Biochemist: How does a nanobody grip a surface where charged side chains, many of them arginines, surround small nonpolar patches? The target is a DNA replication protein from Bacillales, possibly a single domain.

Target: MISSILDLSNHFECAQGCVDGFILDGWTARECVCQQQRRLNARLQHAMIPEEFERATFAQYRTETSVQANMLKCMQRYLNQFAELLPQQQNGFGFMAAYGESRLRELKGAARAQAKAQHNNFGLGKTHLQIAAAKELIRRGFAVFCISDVAFMDELSRARAYNDDGVAVSRLLESAIRSDVLVWDDIGKAKPSDYRLDMYYQIINERYKAKRPIIFSSNEDSETLSERIGDAAASRLLGMARGNTFTVEGKDFRLTGGERA

Starting nanobody: QVQLQESGGGLVQAGGSLRLSCAASGSDSSIDTMGWYRQAPGKQREFVAISRGSYTKYAGSVKGRFTISRDNAKNTVYLQMNSLEPEDTAVYYCNVRIDGDNYWGQGTQVTVSA

The two are predicted to dock like this:
Amino acid sequence: MISSILDLSNHFECAQGCVDGFILDGWTARECVCQQQRRLNARLQHAMIPEEFERATFAQYRTETSVQANMLKCMQRYLNQFAELLPQQQNGFGFMAAYGESRLRELKGAARAQAKAQHNNFGLGKTHLQIAAAKELIRRGFAVFCISDVAFMDELSRARAYNDDGVAVSRLLESAIRSDVLVWDDIGKAKPSDYRLDMYYQIINERYKAKRPIIFSSNEDSETLSERIGDAAASRLLGMARGNTFTVEGKDFRLTGGERA
Amino acid sequence: QVQLQESGGGLVQAGGSLRLSCAASGSDSSIDTMGWYRQAPGKQREFVAISRGSYTKYAGSVKGRFTISRDNAKNTVYLQMNSLEPEDTAVYYCNVRIDGDNYWGQGTQVTVSA
Repeated sequence: MISSILDLSNHFECAQGCVDGFILDGWTARECVCQQQRRLNARLQHAMIPEEFERATFAQYRTETSVQANMLKCMQRYLNQFAELLPQQQNGFGFMAAYGESRLRELKGAARAQAKAQHNNFGLGKTHLQIAAAKELIRRGFAVFCISDVAFMDELSRARAYNDDGVAVSRLLESAIRSDVLVWDDIGKAKPSDYRLDMYYQIINERYKAKRPIIFSSNEDSETLSERIGDAAASRLLGMARGNTFTVEGKDFRLTGGERA
Repeated sequence: QVQLQESGGGLVQAGGSLRLSCAASGSDSSIDTMGWYRQAPGKQREFVAISRGSYTKYAGSVKGRFTISRDNAKNTVYLQMNSLEPEDTAVYYCNVRIDGDNYWGQGTQVTVSA
């Protein structure tokens, strides 16, 4: 039993004196007992978990409101059912807004202030829950890849400009398409472009066809998400998460400093 | 062109045992995730067992009675079913993931008589 397998630190040194997880015996090699920990560390490194969330766990998630308690419960239930869902088309999970952020940006003055007070969905800790889920799935042996929408779309745009016959773009897409689980934080946040709409469709459609789950969050609602990432991509993403897409609202934590505390 | 061949089903009296096998062929890659699912007449397909690396999970209704295992040399997954009960009667399906792609077997019938 590997009792420290949940450490998930990026650093590991084997006490057995093996060579990269193998014990050499003449012309043959056998796996060292540490090889499972090495594979776990590799999955952690490939997951691209942001530094500020390295210690995110379900135990550390704040459940000061019923909304937060329900969000935690829904994510934990999804993970408990993950094995049942995995081979199905409807194997995804999502947090969405009841009133999309794009709608707020179209309002001005008092109307915007009123809508923002009524439909606040910021500060609920969706990212914390997504990373906690990613770490649990990594512990179970799944390859998880985590992306933030703006950062990833910016990275795709930069990679497009490389003079490398598309190798960098292909590598980024392969990571997002072929991971066992894709965790997509704040999808729909990036400014739309024809290129980005194509990238959303390519990633989501390929995962949809292969039944590779996406755990996503968005500050958009179903209509505004379609406008941000494209109708076909949004339809497939939401279809994959049918039965596990949860509309959330909470108070803006930055505006009031707490539970709206 | 991955192909799955399930075997080991049949008729057995309550309290008996069966061992299901699922052999994967047509791929150079090893199985990443393996699982067993079952579907009784008129019911939805339900989860039985999953294995990935050292992680194993069973449905509550079969825990302690069923054991999932694999033989990597044969690229074959097994389900040992002990203490069978009539409610275990179903078509049992093997599901494997190879390089992230999802494959289903044809199903094998298990019938447990009282």

Structural biologist: It has to balance charge, packing and hydrogen bonding. Every structure and binding change here is computed, not measured. Numbering is sequential along each chain, and substitutions are made in the best binder so far, the parent.

Biochemist: Binder I50 touches target A83, R52 meets target G141, F142 and D180, and R97 lies against target L86. Is predicted binding worse or better with I50L, R52W and R97H?

Structural biologist: Much worse, most likely. No reliable pose emerges. Losing the salt bridge to target D180 may contribute, but the substitutions cannot be separated.

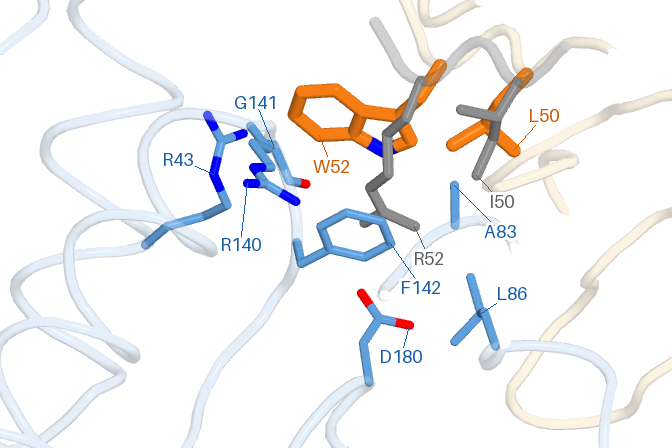
R52W and I50L overlaid on the parent's pose near target A83, F142 and D180, with old side chains gray, new ones orange and target residues blue. In every panel, a dashed line is a polar contact in that particular model; the text follows the consensus of the predictions, so the two can differ.

Biochemist: In CDR3, N102 rests on target P87. How does N102Q look?

Structural biologist: Promising: predicted binding improves, making this the parent. Glutamine still touches P87, while binder R97 gains a hydrogen bond to target A210's backbone and binder D99 loses one to target R212. The longer amide may resettle the loop.

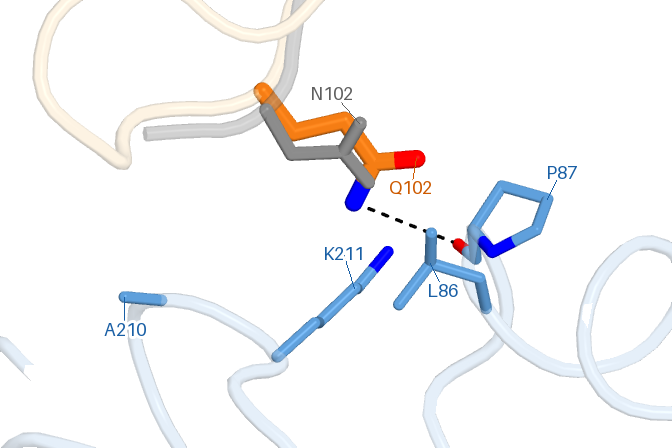
N102Q with target L86, P87, A210 and K211.

Biochemist: In CDR2, Y55 leans on target R140. Weaker or stronger with Y55F?

Structural biologist: Far weaker in the prediction, with no dependable placement. Only the hydroxyl is removed, and the parent's contacts don't explain the cost.

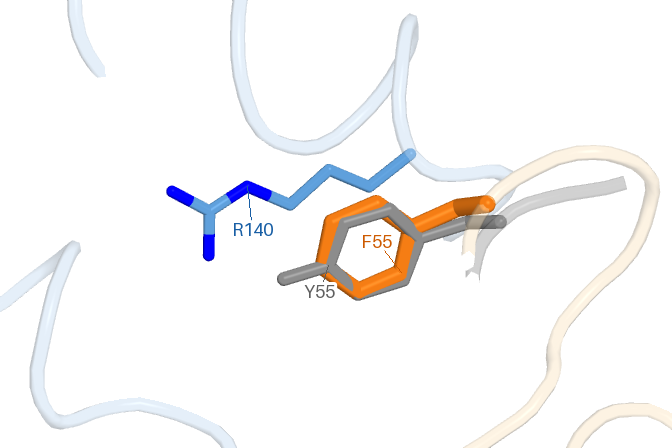
Y55F beside target R140.

Biochemist: Binder R97 hydrogen-bonds to the target backbone at L86, A210 and K211, D99's backbone bonds to target R178, and Q102 touches target P87. Could R97K, D99S and Q102N weaken the interaction?

Structural biologist: Yes, they are predicted to weaken it greatly, leaving the pose uncertain. Lysine offers fewer hydrogen bonds than arginine, and Q102N undoes the earlier gain, though neither is isolated here.

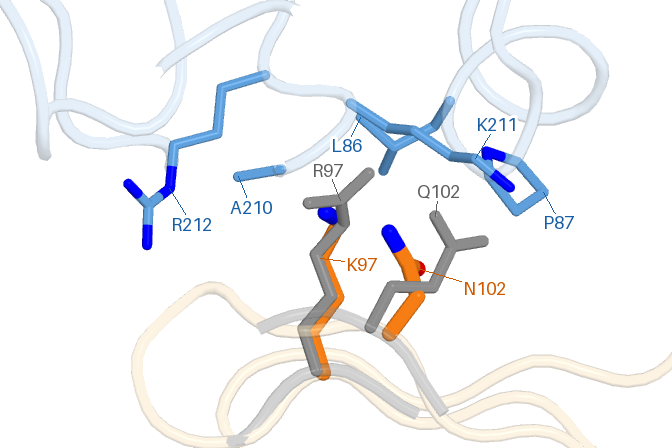
R97K and Q102N with target L86, P87, A210 and K211.

Biochemist: Binder N95 just grazes target P87. Does N95L strengthen binding?

Structural biologist: No, computed binding gets weaker. Leucine settles against P87, but binder R97 loses its bond to target A210, so the added packing may disturb CDR3.

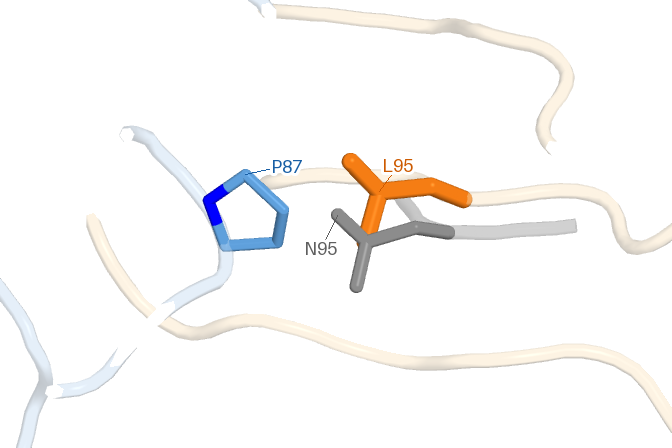
N95L beside target P87.

Biochemist: Binder R97 makes those backbone bonds close to the like charge of target R212. Does binding get worse or better with R97Q?

Structural biologist: Worse, the prediction suggests. The binder sits differently, with glutamine against target H46. Relieving repulsion probably doesn't repay the lost bonds.

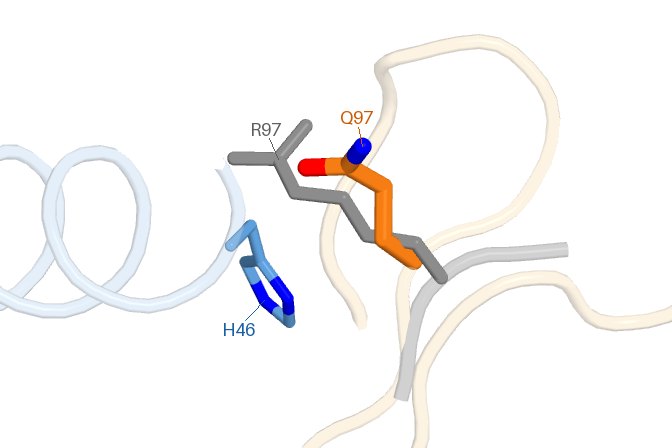
R97Q near target H46, with the parent overlaid on the new pose.

Biochemist: G53 in CDR2 has no steady target contact. How does G53D look?

Structural biologist: Promising: modelled binding improves, and this mutant becomes the parent. Aspartate forms salt bridges with target R39 and R43, apparently exploiting positive charge that glycine left unused.

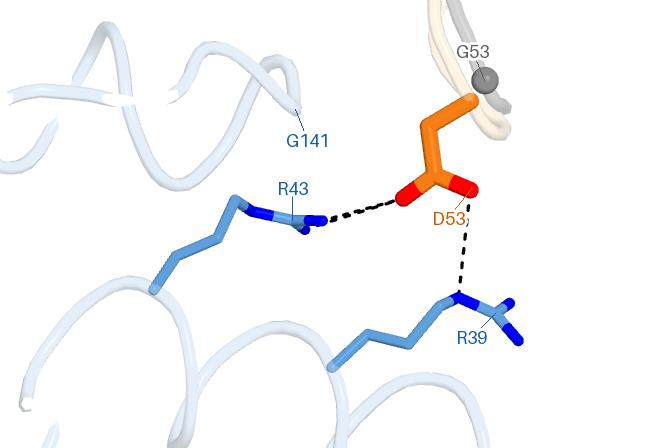
G53D with target R39, R43 and G141.

Biochemist: Binder R52 pairs with target D180, G100's backbone bonds to target R212, and D101 pairs with target R178 and R212. Weaker or stronger with R52L, G100L and D101E?

Structural biologist: Much weaker, as computed, and without a convincing pose. Leucine cannot form a salt bridge, and replacing glycine may strain the loop, but the individual effects are unknown.

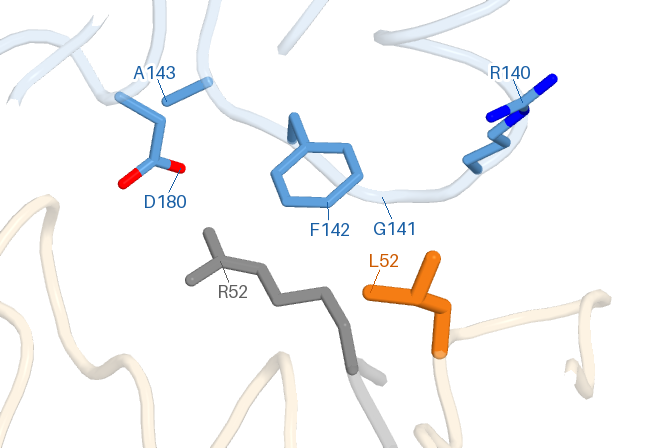
R52L with target G141, F142 and D180.

Biochemist: Could Y55E, replacing the ring against target R140, weaken the interaction?

Structural biologist: Yes, a large loss is predicted, with no trustworthy pose. Glutamate near arginine sounds attractive, but in this parent it may not compensate for the ring's packing.

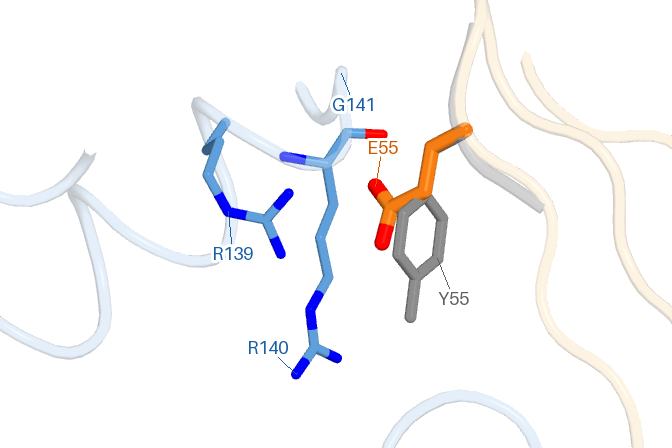
Y55E overlaid on the parent's pose near target R139, R140 and G141.

Biochemist: Binder S54 hydrogen-bonds to target Q36. Does S54D strengthen binding?

Structural biologist: No, predicted binding gets far weaker, and the placement is unresolved. A carboxylate might disrupt that bond or repel the binder's neighboring D53.

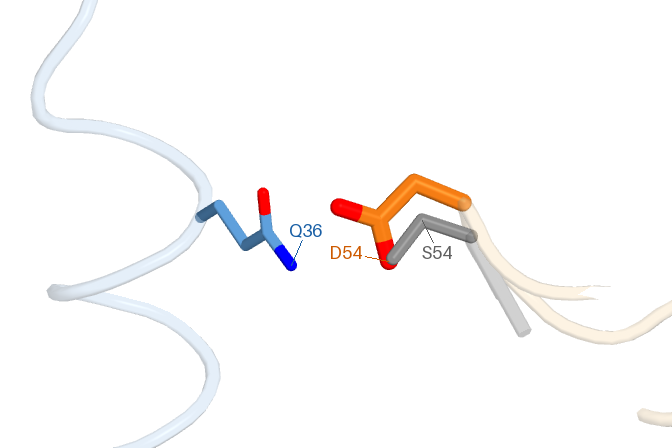
S54D overlaid on the parent's pose beside target Q36.

Biochemist: Binder D53 bridges target R39 and R43. Is binding worse or better with D53L?

Structural biologist: Much worse, by prediction. Leucine touches target G141, but the salt bridges vanish and binder R52 now lies near the like charge of target R43. That supports a role for negative charge here.

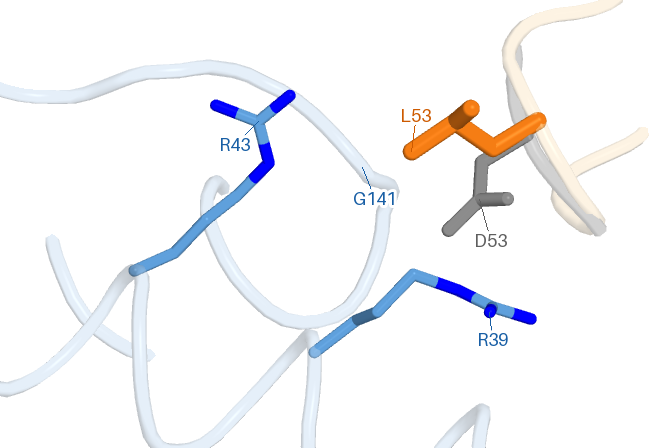
D53L with target R39, R43 and G141.

Biochemist: In this parent, R97 bonds to the backbone of target L86 and K211. How does R97W look?

Structural biologist: Unremarkable, with expected binding about unchanged, so the parent stays. The pose differs, with tryptophan against target A42, R43 and H46. Its broad ring may offset the lost bonds in a way glutamine cannot.

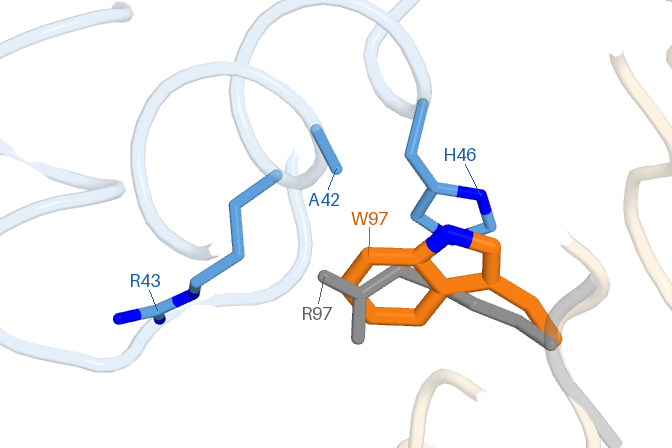
R97W near target A42, R43 and H46, with the parent overlaid on the new pose.

Biochemist: Binder Y55 touches target R140, K57 bonds to target N80's backbone, and D99's backbone bonds to target R178. Weaker or stronger with Y55E, K57D and D99N?

Structural biologist: Far stronger in the prediction, and all three carry forward. Binder E55 hydrogen-bonds to target Q36 and lies against target R140 and G141. Binder D57 has no steady partner, while N99 adds a backbone bond to target R212. Elsewhere, binder F47, I50 and D53 gain contacts with target E84, F142 and G141, respectively, although binder R52 loses its hydrogen bond to target G141 and D53 its salt bridge to target R39. Since Y55E alone fares badly, the gain seems to depend on one or both companions.

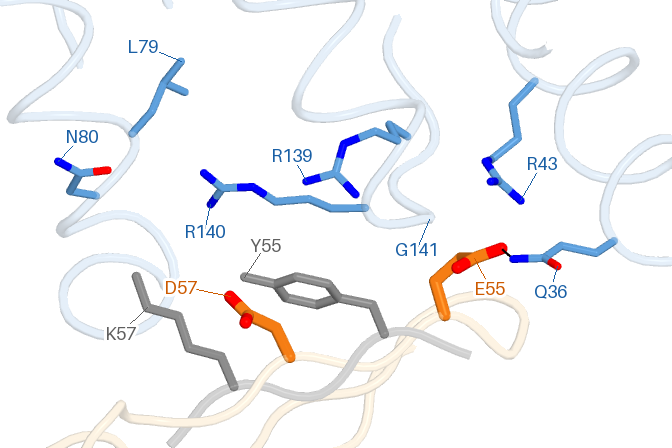
Y55E and K57D with target Q36, N80, R140 and G141.

Biochemist: Binder T33 in CDR1 brushes target F142 and D180, S54 now skims target R39, and G100's backbone bonds to target R212. Could T33L, S54G and G100D weaken the interaction?

Structural biologist: Yes, modelled binding drops sharply, and no clear pose remains. Adding one glycine and removing another could reshape the loops, but the contacts single out no cause.

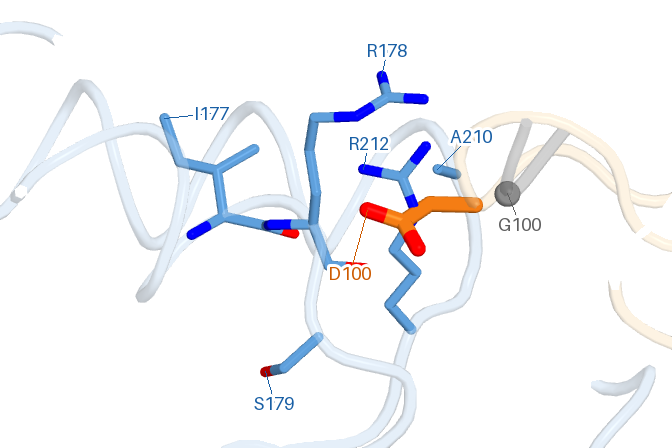
G100D overlaid on the parent's pose near target R178, A210 and R212.

Biochemist: Binder R52 rests on target G141 and F142 and pairs with target D180. Does R52N strengthen binding?

Structural biologist: No, predicted binding gets weaker. Asparagine keeps the packing but loses the salt bridge, the likely cost. Binder I50 and E55 also lose touch with target F142 and Q36, respectively.

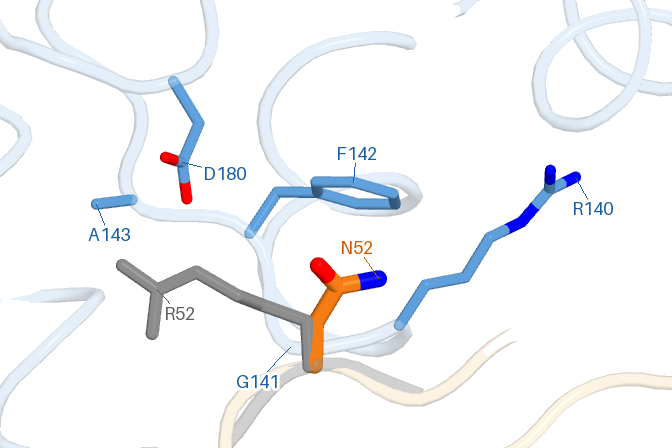
R52N with target G141, F142 and D180.

Biochemist: Which design comes out best overall?

Structural biologist: The one carrying G53D, Y55E, K57D, D99N and N102Q. It is predicted to bind far better than the starting nanobody, with a confidently modelled interface.

Its sequence: QVQLQESGGGLVQAGGSLRLSCAASGSDSSIDTMGWYRQAPGKQREFVAISRDSETDYAGSVKGRFTISRDNAKNTVYLQMNSLEPEDTAVYYCNVRINGDQYWGQGTQVTVSA

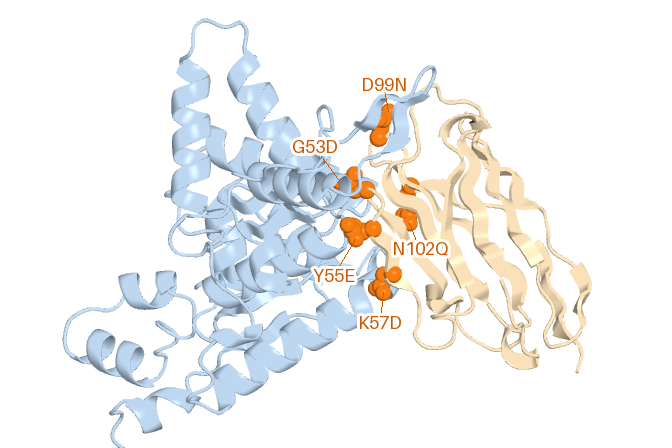
The final complex, with the target pale blue, the binder pale orange and side chains that differ from the start as orange spheres.

Biochemist: So what does this target want from a binder?

Structural biologist: In CDR2, the predictions favor precisely placed charges: arginine at 52 facing target D180 and aspartate at 53 beside target R39 and R43. Glutamate at 55 is favored together with D57 and N99, but not alone.

In CDR3, they favor glutamine at 102 on target P87, arginine at 97 bonding to the target backbone, and the backbone of 99 and 100 plus D101's carboxylate engaging target R212. Binder Y37, F47, I50 and W104 supply packing around target A83 and P87, though none is varied alone.

They disfavor leucine at 53 or 95, asparagine at 52, glutamine at 97 and phenylalanine at 55. Nor do they reward acid everywhere: even on this arginine-rich surface, aspartate helps predicted binding at 53 and badly hurts it at 54.